# A minibinder against a DUF4347 domain-containing protein from Nisaea

Target sequence: MMHAFPVARPSSISSIASSTLFFVDQEVPNPEKILSGLNRGTIVKRLPRTGDALDAIASFAEIRTAPVERIVILSHGSAGSLRLSGQEIDSTALRDAGGALSRIRDALAPDAEIVLMSCATGASTSGRTFLRVLGIMTGATVKAADADIGKTADWEALPSAAILVGKTALASYPHRLGGRTTSGPL

Starting binder, 65 residues: MFDDNKYYIFPKNASPEEQRERREKSIKILKEAAKEEDNPELKEFLERIIKFLEEIQKEEAKLAQ

A model of the two together, with the target as the first chain:
């Protein structure tokens, strides 16, 4: 009937406590459609609506009790840029964020990766530069899409997404994660 | 010395050969980017990273003699 240590019953959940931190930017529409597909034990954190998103990521990562094996950032993106906490984060922003990026690096496991779940952040020369700078400054392997992802249901530009979230949740996600555009007259 | 940029070269678990190859790829990509960069402050930053990586490559070549 009752086990001697019921708190330890879901030990596979608690003891495997996720080494994956999944950050969600607040401008991502209907994020629950992606979040519902996450592996159990993934730690989800919403980024602040405004302010220094890289500092927020660093602060959350450095208080973990074990090295972080994966950081995932779900946000809007464009070539060489992420839209985080109301700001565009590009290579210039990375240059100026050395303190936060160093703190992220110190929190990461030796073989850690950063996955950018955003449209086209790895596209063009600016995208390749952004990923290289981010990887050099954090020590992580950086994975990102070099094309749009989301509403087209074609997440092939970011194969890691299917592993992290699952194909069913991704296929049902109804939005693109591209850069913000002003509505045109048509 | 390249301490004011707080760079991390690559994961510690990569072999020395893999780290060297990743540095070579990074140098090539960043040189291409710096050549096309119109923002002088970002261009300077990229060039500092390139120089840092090239110095590591030179130092490793000396140790392998």
């Amino acid at each position: 009937m009752m086990h001697a240590f019921p708190v330890a019953r879901p030990s596979s959940i608690s003891s495997i406590a996720s080494s994956t931190l999944f950050f969600v930017d607040q401008e991502v529409p209907n994020p629950e459609k992606i979040l519902s597909g996450l592996n159990r034990g993934t730690i989800v954190k919403r980024l602040p609506r405004t302010g220094d998103a890289l500092d927020a990521i660093a602060s959350f990562a450095e208080i973990r009790t074990a090295p972080v094996e994966r950081i995932v950032i779900l946000s809007h993106g464009s070539a060489g840029s992420l839209r985080l906490s109301g700001q565009e984060i590009d290579s210039t922003a990375l240059r100026d964020a050395g303190g936060a990026l160093s703190r992220i690096r110190d929190a990461l496991a030796p073989d850690a990766e950063i996955v950018l779940m955003s449209c086209a952040t790895g596209a063009s020369t600016s995208g390749r530069t952004f990923l290289r700078v981010l990887g050099i400054m954090t020590g992580a392997t950086v994975k990102a899409a070099d094309a749009d992802i989301g509403k087209t249901a074609d997440w092939e530009a970011l194969p890691s997404a299917a592993i992290l979230v699952g194909k069913t949740a991704l296929a049902s996600y109804p939005h693109r994660l591209g850069g913000r555009t002003t509505s045109g007259p048509l | 010395m390249f301490d004011d940029n707080k760079y991390y070269i690559f994961p510690k678990n990569a072999s020395p050969e893999e780290q060297r190859e990743r540095r070579e790829k990074s140098i090539k990509i960043l040189k291409e980017a710096a050549k096309e960069e119109d923002n002088p402050e970002l261009k300077e930053f990229l060039e500092r990273i390139i120089k840092f990586l090239e110095e590591i490559q030179k130092e490793e070549a000396k140790l392998a003699q």

All structures and binding effects described here are computed; none is measured.

The site is largely helical. The target offers hydrophobic side chains at Val133, Ile136 and Met137, threonines at 125 and 129, and arginines at 95, 105, 128 and 132. A target loop adds Pro110 and Asp111.

The binder meets this surface with an N-terminal loop and two helices. Initially, its Tyr7 rests on target Ile136 and Met137, its Ile29 in helix 1 on target Arg128 and Arg132, and its Phe45 in helix 2 on target Arg95 and Val133. Each candidate is made from, and compared with, the working design, the best so far. Below, residues belong to the binder unless marked as the target's.

## p.Lys12Asp + p.Phe45Gly

The binder is changed by p.Lys12Asp + p.Phe45Gly, and predicted binding is impaired. Lys12 only grazes target Pro110, whereas Phe45 lies against target Arg95 and Val133. The candidate cannot be placed reliably, so its contacts are unknown. Glycine removes the ring and tends to destabilize helices, a plausible cause, although Asp12 may contribute. Neither substitution is kept.

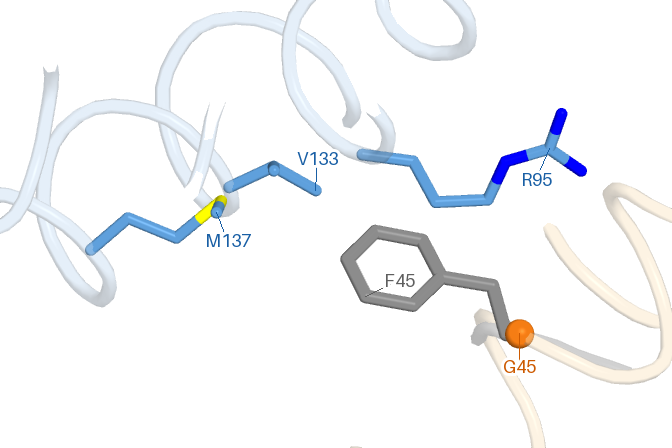
p.Phe45Gly overlaid on the earlier pose, with the old side chain gray, the new residue orange, and target Arg95, Val133 and Met137 blue. These views use one predicted model apiece and draw its polar contacts as dashes; the text follows the consensus of the predictions, so the two can differ.

## p.Tyr7Leu + p.Asn13Ser

Relative to the working design, p.Tyr7Leu + p.Asn13Ser strengthens the modelled association. Leu7 retains tyrosine's contact with target Met137 but not with target Ile136. Where Asn13 simply leans on target Asp111, Ser13 hydrogen-bonds to it. A small hydroxyl group suits a carboxylate and may explain the gain, though neither loop substitution is tested alone. Both carry forward.

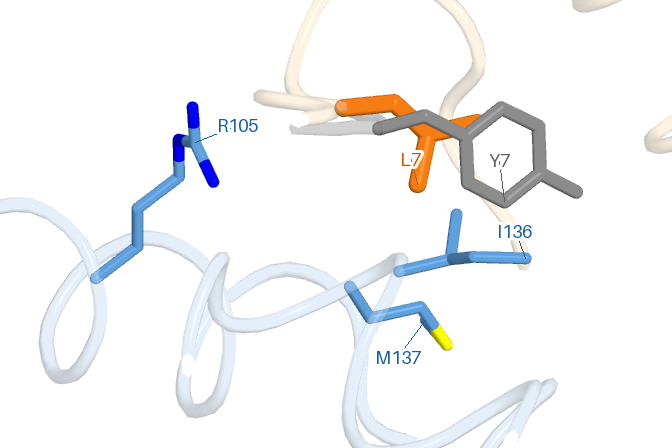
p.Tyr7Leu with target Arg105, Ile136 and Met137.

## p.Ile9Leu + p.Ile29Trp

When p.Ile9Leu + p.Ile29Trp is introduced, predicted binding weakens. Loop residue Ile9 skims target Gly135 and Ile136, while Ile29 sits against target Arg128 and Arg132. No dependable pose emerges afterward. The indole may be too bulky beside those arginines, but its effect cannot be separated from that of Leu9. Both isoleucines stay.

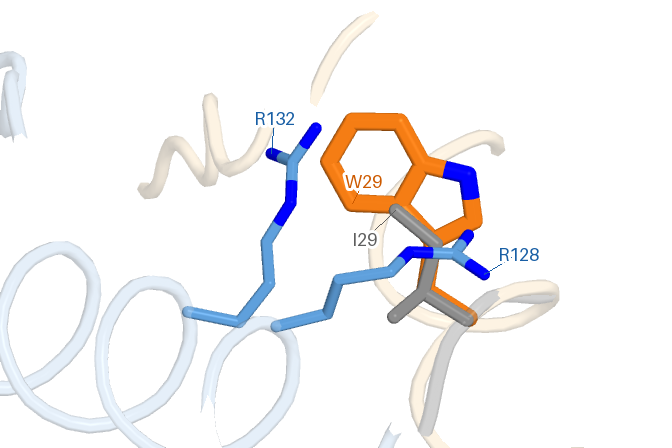
p.Ile29Trp overlaid on the earlier pose, with target Arg128 and Arg132.

## p.Lys6Arg + p.Ser26Phe

Expected affinity after p.Lys6Arg + p.Ser26Phe is reduced. In the working design, Lys6 contacts target Ser102, and Ser26 in helix 1 hydrogen-bonds to target Arg132. The candidate's placement is uncertain. Arginine preserves the loop's charge, whereas phenylalanine replaces a hydrogen-bonding hydroxyl with a large ring, making it the likelier cause. The pair is dropped.

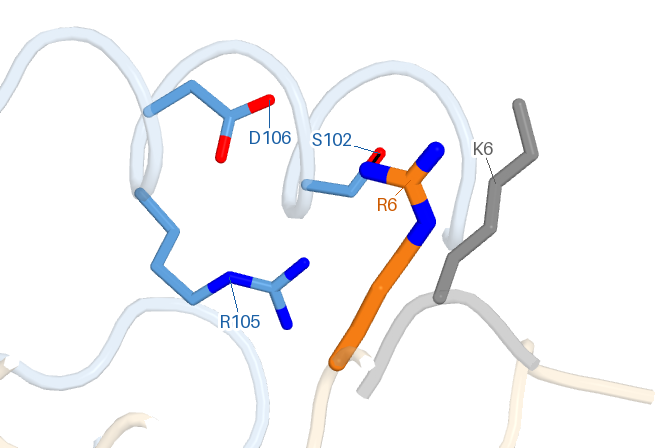
p.Lys6Arg with target Ser102, Arg105 and Asp106.

## p.Ile9Val + p.Leu30His

The p.Ile9Val + p.Leu30His candidate looks like a large step backward in the predictions. Ile9 is peripheral, while Leu30 in helix 1 rests against target Thr129. With no trustworthy new pose, we can only infer that polar histidine fits poorly where leucine was; shortening Ile9 may also matter. The working design stands.

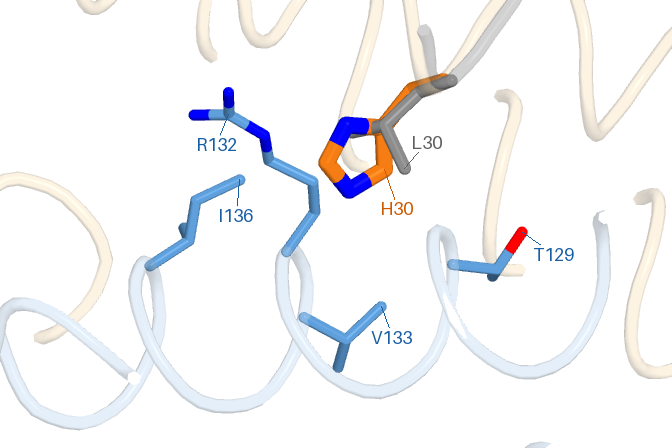
p.Leu30His overlaid on the earlier pose, with target Thr129, Arg132, Val133 and Ile136.

## p.Lys12Pro

Checked in silico, p.Lys12Pro looks like a wash. Lysine's glancing contact with target Pro110 gives way to a proline nestled against target Pro110 and Asp111, and the binder shifts. Closer contact evidently need not improve predicted binding. Lys12 is retained.

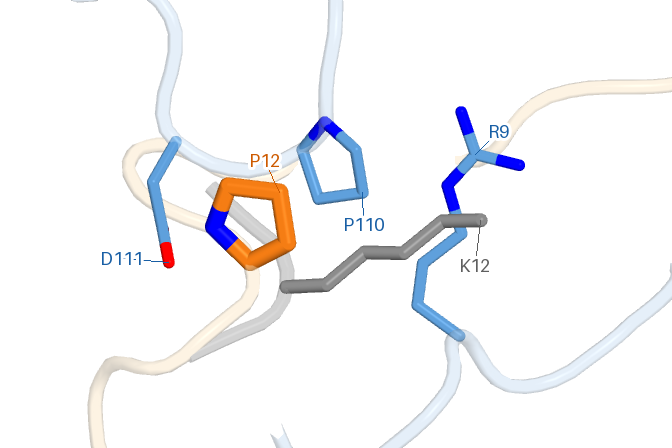
p.Lys12Pro, the old binder overlaid on the new pose, with target Arg9, Pro110 and Asp111.

## p.Arg22Glu + p.Lys25Glu

The binder is changed by p.Arg22Glu + p.Lys25Glu, and computed binding is enhanced. Beforehand, Arg22 just reaches target Thr141, and Lys25 holds a positive charge close to target Arg132. Now Glu22 forms a salt bridge with that arginine, and Glu25 lies against it, although Leu7 loses its contact with target Met137. Trading repulsion for attraction along helix 1 probably explains the gain. Both glutamates enter the working design.

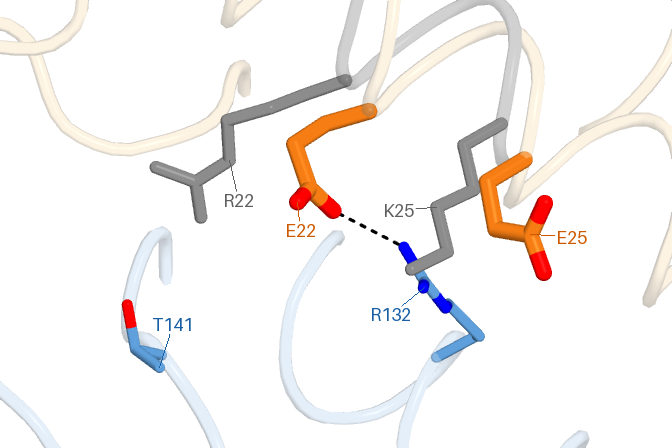
p.Arg22Glu + p.Lys25Glu with target Arg132 and Thr141.

## p.Glu25Gln

Relative to the working design, p.Glu25Gln leaves the predicted association about the same. Gln25 has only slight contact with target Arg132, the pose moves, and Lys12 settles against target Pro110. A negative charge at 25 thus seems dispensable; the preceding gain may owe more to removing lysine or adding Glu22. Glu25 stays.

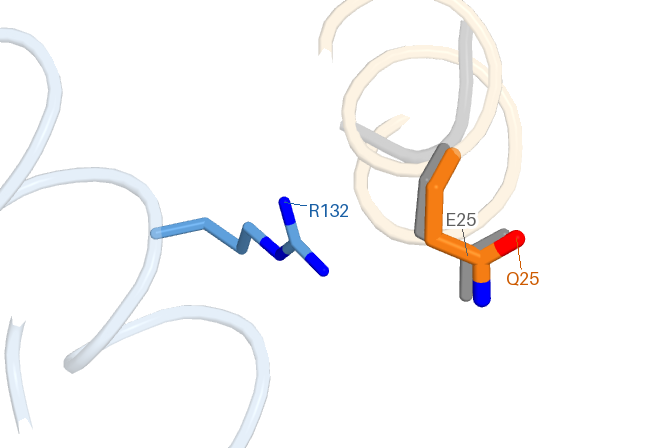
p.Glu25Gln with target Arg132.

## p.Leu30Tyr + p.Glu32Trp

When p.Leu30Tyr + p.Glu32Trp is introduced, modelled binding is greatly weakened. Leu30 sits in light contact with target Thr129, Arg132, Val133 and Ile136, and Glu32 brushes target Arg128. The candidate finds no convincing pose. These larger aromatic rings may crowd helix 1 away from the target: light contact does not guarantee spare room. Both are discarded.

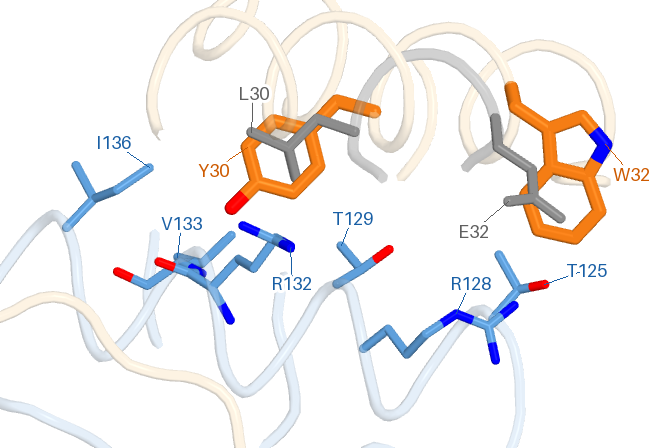
p.Leu30Tyr + p.Glu32Trp with target Thr125, Arg128, Thr129, Arg132, Val133 and Ile136.

## p.Leu30Phe + p.Ile49Arg

Predicted affinity after p.Leu30Phe + p.Ile49Arg is sharply reduced. Ile49 in helix 2, like Leu30, borders target Val133 and Ile136, and again the new complex is unresolved. Arginine would bring charge to a hydrophobic patch. Histidine, tyrosine and phenylalanine at 30 all accompany large losses, suggesting that rings fit poorly regardless of polarity, though each comes with another substitution. Leu30 and Ile49 remain.

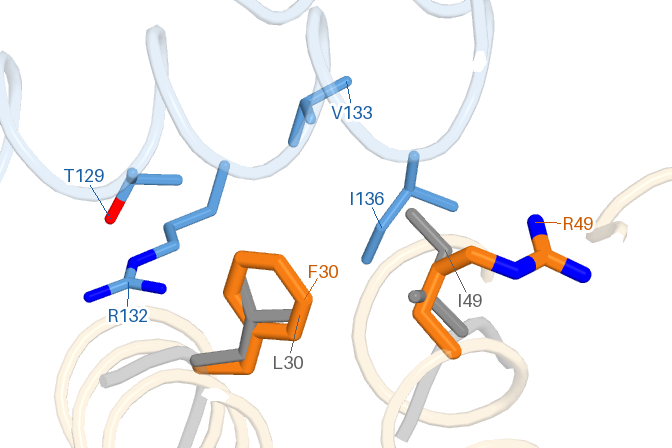
p.Leu30Phe + p.Ile49Arg with target Thr129, Arg132, Val133 and Ile136.

## p.Glu22Gln + p.Ile29Leu

The p.Glu22Gln + p.Ile29Leu candidate looks about even in predicted binding. The salt bridge from 22 to target Arg132 becomes a hydrogen bond involving backbone, while Leu29 keeps isoleucine's contacts with target Arg128 and Arg132. As the pose shifts, Ser26 comes to rest against target Arg132 and Glu25 leaves it. These exchanges may offset one another. Neither substitution is adopted.

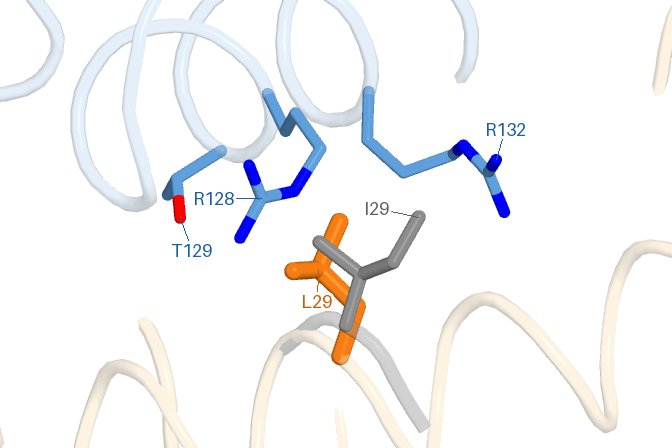
p.Ile29Leu with target Arg128, Thr129 and Arg132.

## p.Phe10Gly + p.Lys12Pro

In silico, p.Phe10Gly + p.Lys12Pro looks like an upgrade. Gly10 gives up phenylalanine's faint contact with target Gly139, and Pro12 fits more closely than lysine against target Pro110 and Asp111. Elsewhere, Glu22 gains a backbone hydrogen bond with target Arg132, and Tyr8 leaves target Arg105.

Proline alone was neutral in an earlier design, so glycine may let the loop take advantage of it. The intervening helix 1 substitutions could also matter. Both Gly10 and Pro12 carry forward.

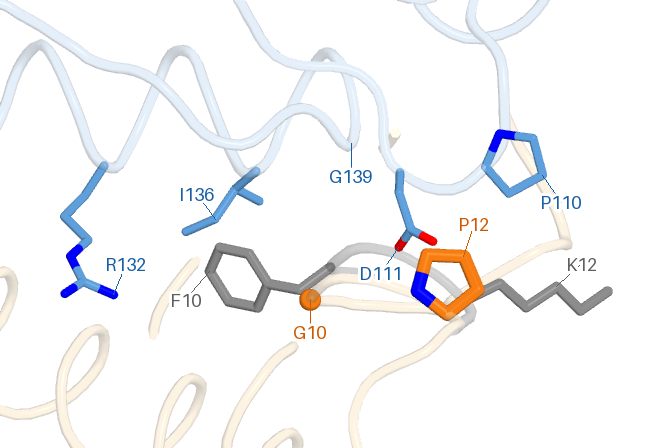
p.Phe10Gly + p.Lys12Pro with target Pro110, Asp111, Arg132, Ile136 and Gly139.

## p.Tyr8Gln + p.Ser13Arg

The binder is changed by p.Tyr8Gln + p.Ser13Arg, and expected binding suffers. Tyr8 has no persistent target contact here, whereas Gln8 meets target Arg105 and Gly139. Arg13 trades serine's hydrogen bonds to target Asp111 for close contact and a salt bridge, and Lys6 gains a salt bridge with target Asp106. These apparently favorable contacts do not explain the loss, though serine's hydrogen bonding may be hard to replace. The pair is dropped.

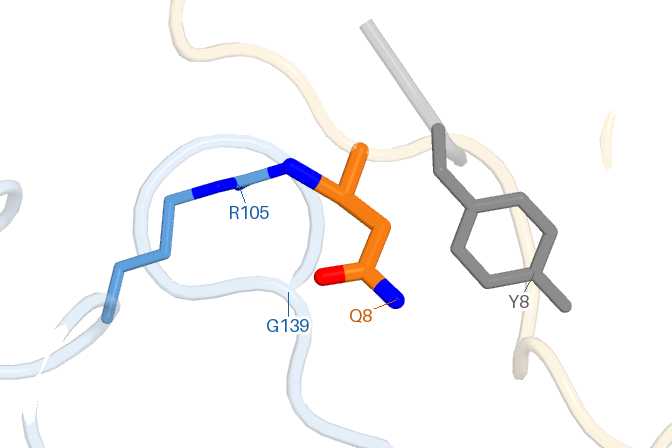
p.Tyr8Gln with target Arg105 and Gly139.

## p.Ala33Gly

Relative to the working design, p.Ala33Gly strengthens the predicted association. Ala33 presses against target Thr129, while Gly33 only skims target Thr125 and Thr129. However, Glu36 now rests on and hydrogen-bonds to target Thr125, even as Glu22 loses its backbone hydrogen bond with target Arg132. Removing the methyl group may let this end of helix 1 approach more closely, outweighing glycine's usual cost in a helix. Gly33 is kept.

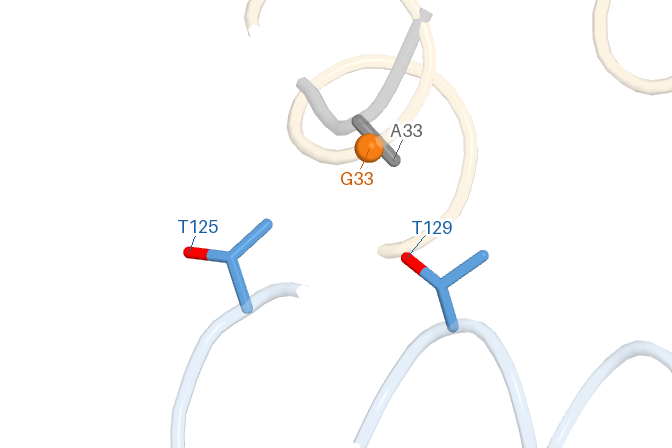
p.Ala33Gly with target Thr125 and Thr129.

## p.Arg48Glu + p.Glu60Met

When p.Arg48Glu + p.Glu60Met is introduced, computed binding is essentially unchanged. Neither helix 2 position engages the target consistently, before or after, which probably explains why even a charge reversal matters little. Neither substitution is kept.

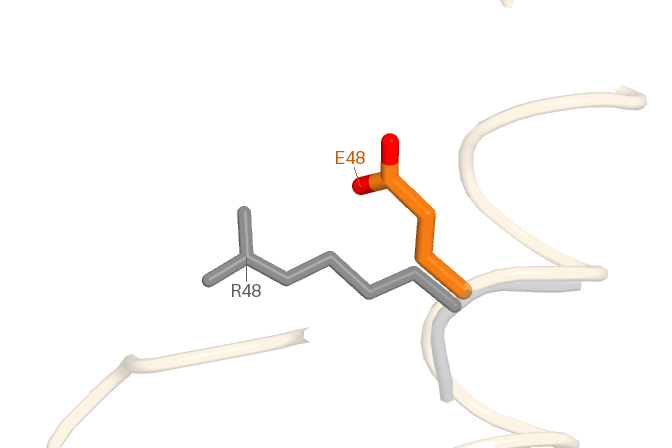
p.Arg48Glu, with no target residue near enough to draw.

## The final design

The best design carries p.Tyr7Leu + p.Phe10Gly + p.Lys12Pro + p.Asn13Ser + p.Arg22Glu + p.Lys25Glu + p.Ala33Gly. Its predicted binding is far better than the starting binder's, and its interface is modelled with confidence.

Final sequence: MFDDNKLYIGPPSASPEEQREEREESIKILKEGAKEEDNPELKEFLERIIKFLEEIQKEEAKLAQ

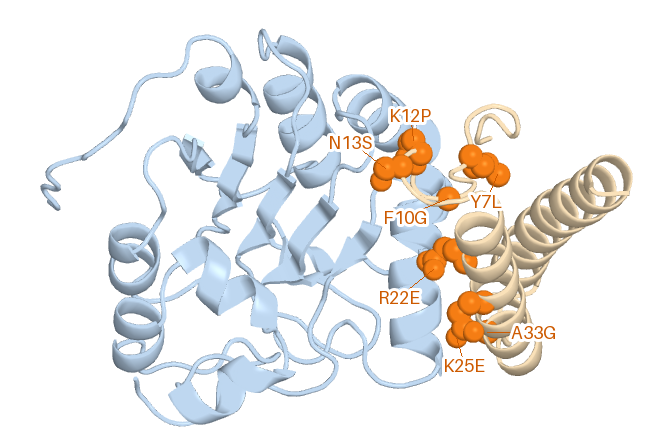
The final complex, with the target pale blue, the binder pale orange, and side chains that differ from the start as orange spheres.

## What this target wants

Around target Arg132, the predictions favor acidic or neutral polar side chains: Glu22 for a salt bridge, glutamate or glutamine at 25, and small Ser26 for a hydrogen bond. Further along helix 1, they favor isoleucine or leucine at 29, leucine at 30 and glycine at 33, with Glu36 reaching target Thr125.

In the loop, they favor Gly10 together with Pro12, and Ser13 hydrogen-bonded to target Asp111. In the final model, Leu7 and Tyr8 both contact target Ile136, Tyr8 also through a backbone-to-backbone hydrogen bond. Helix 2 supplies hydrophobic Leu42, Phe45, Leu46 and Ile49, plus Glu41 paired with target Arg95.

The predictions argue against positive charge at 22 and 25, rings at 26, 29 or 30, glycine at 45, and arginine at 13 or 49. Each of these cautions is inferred from paired substitutions.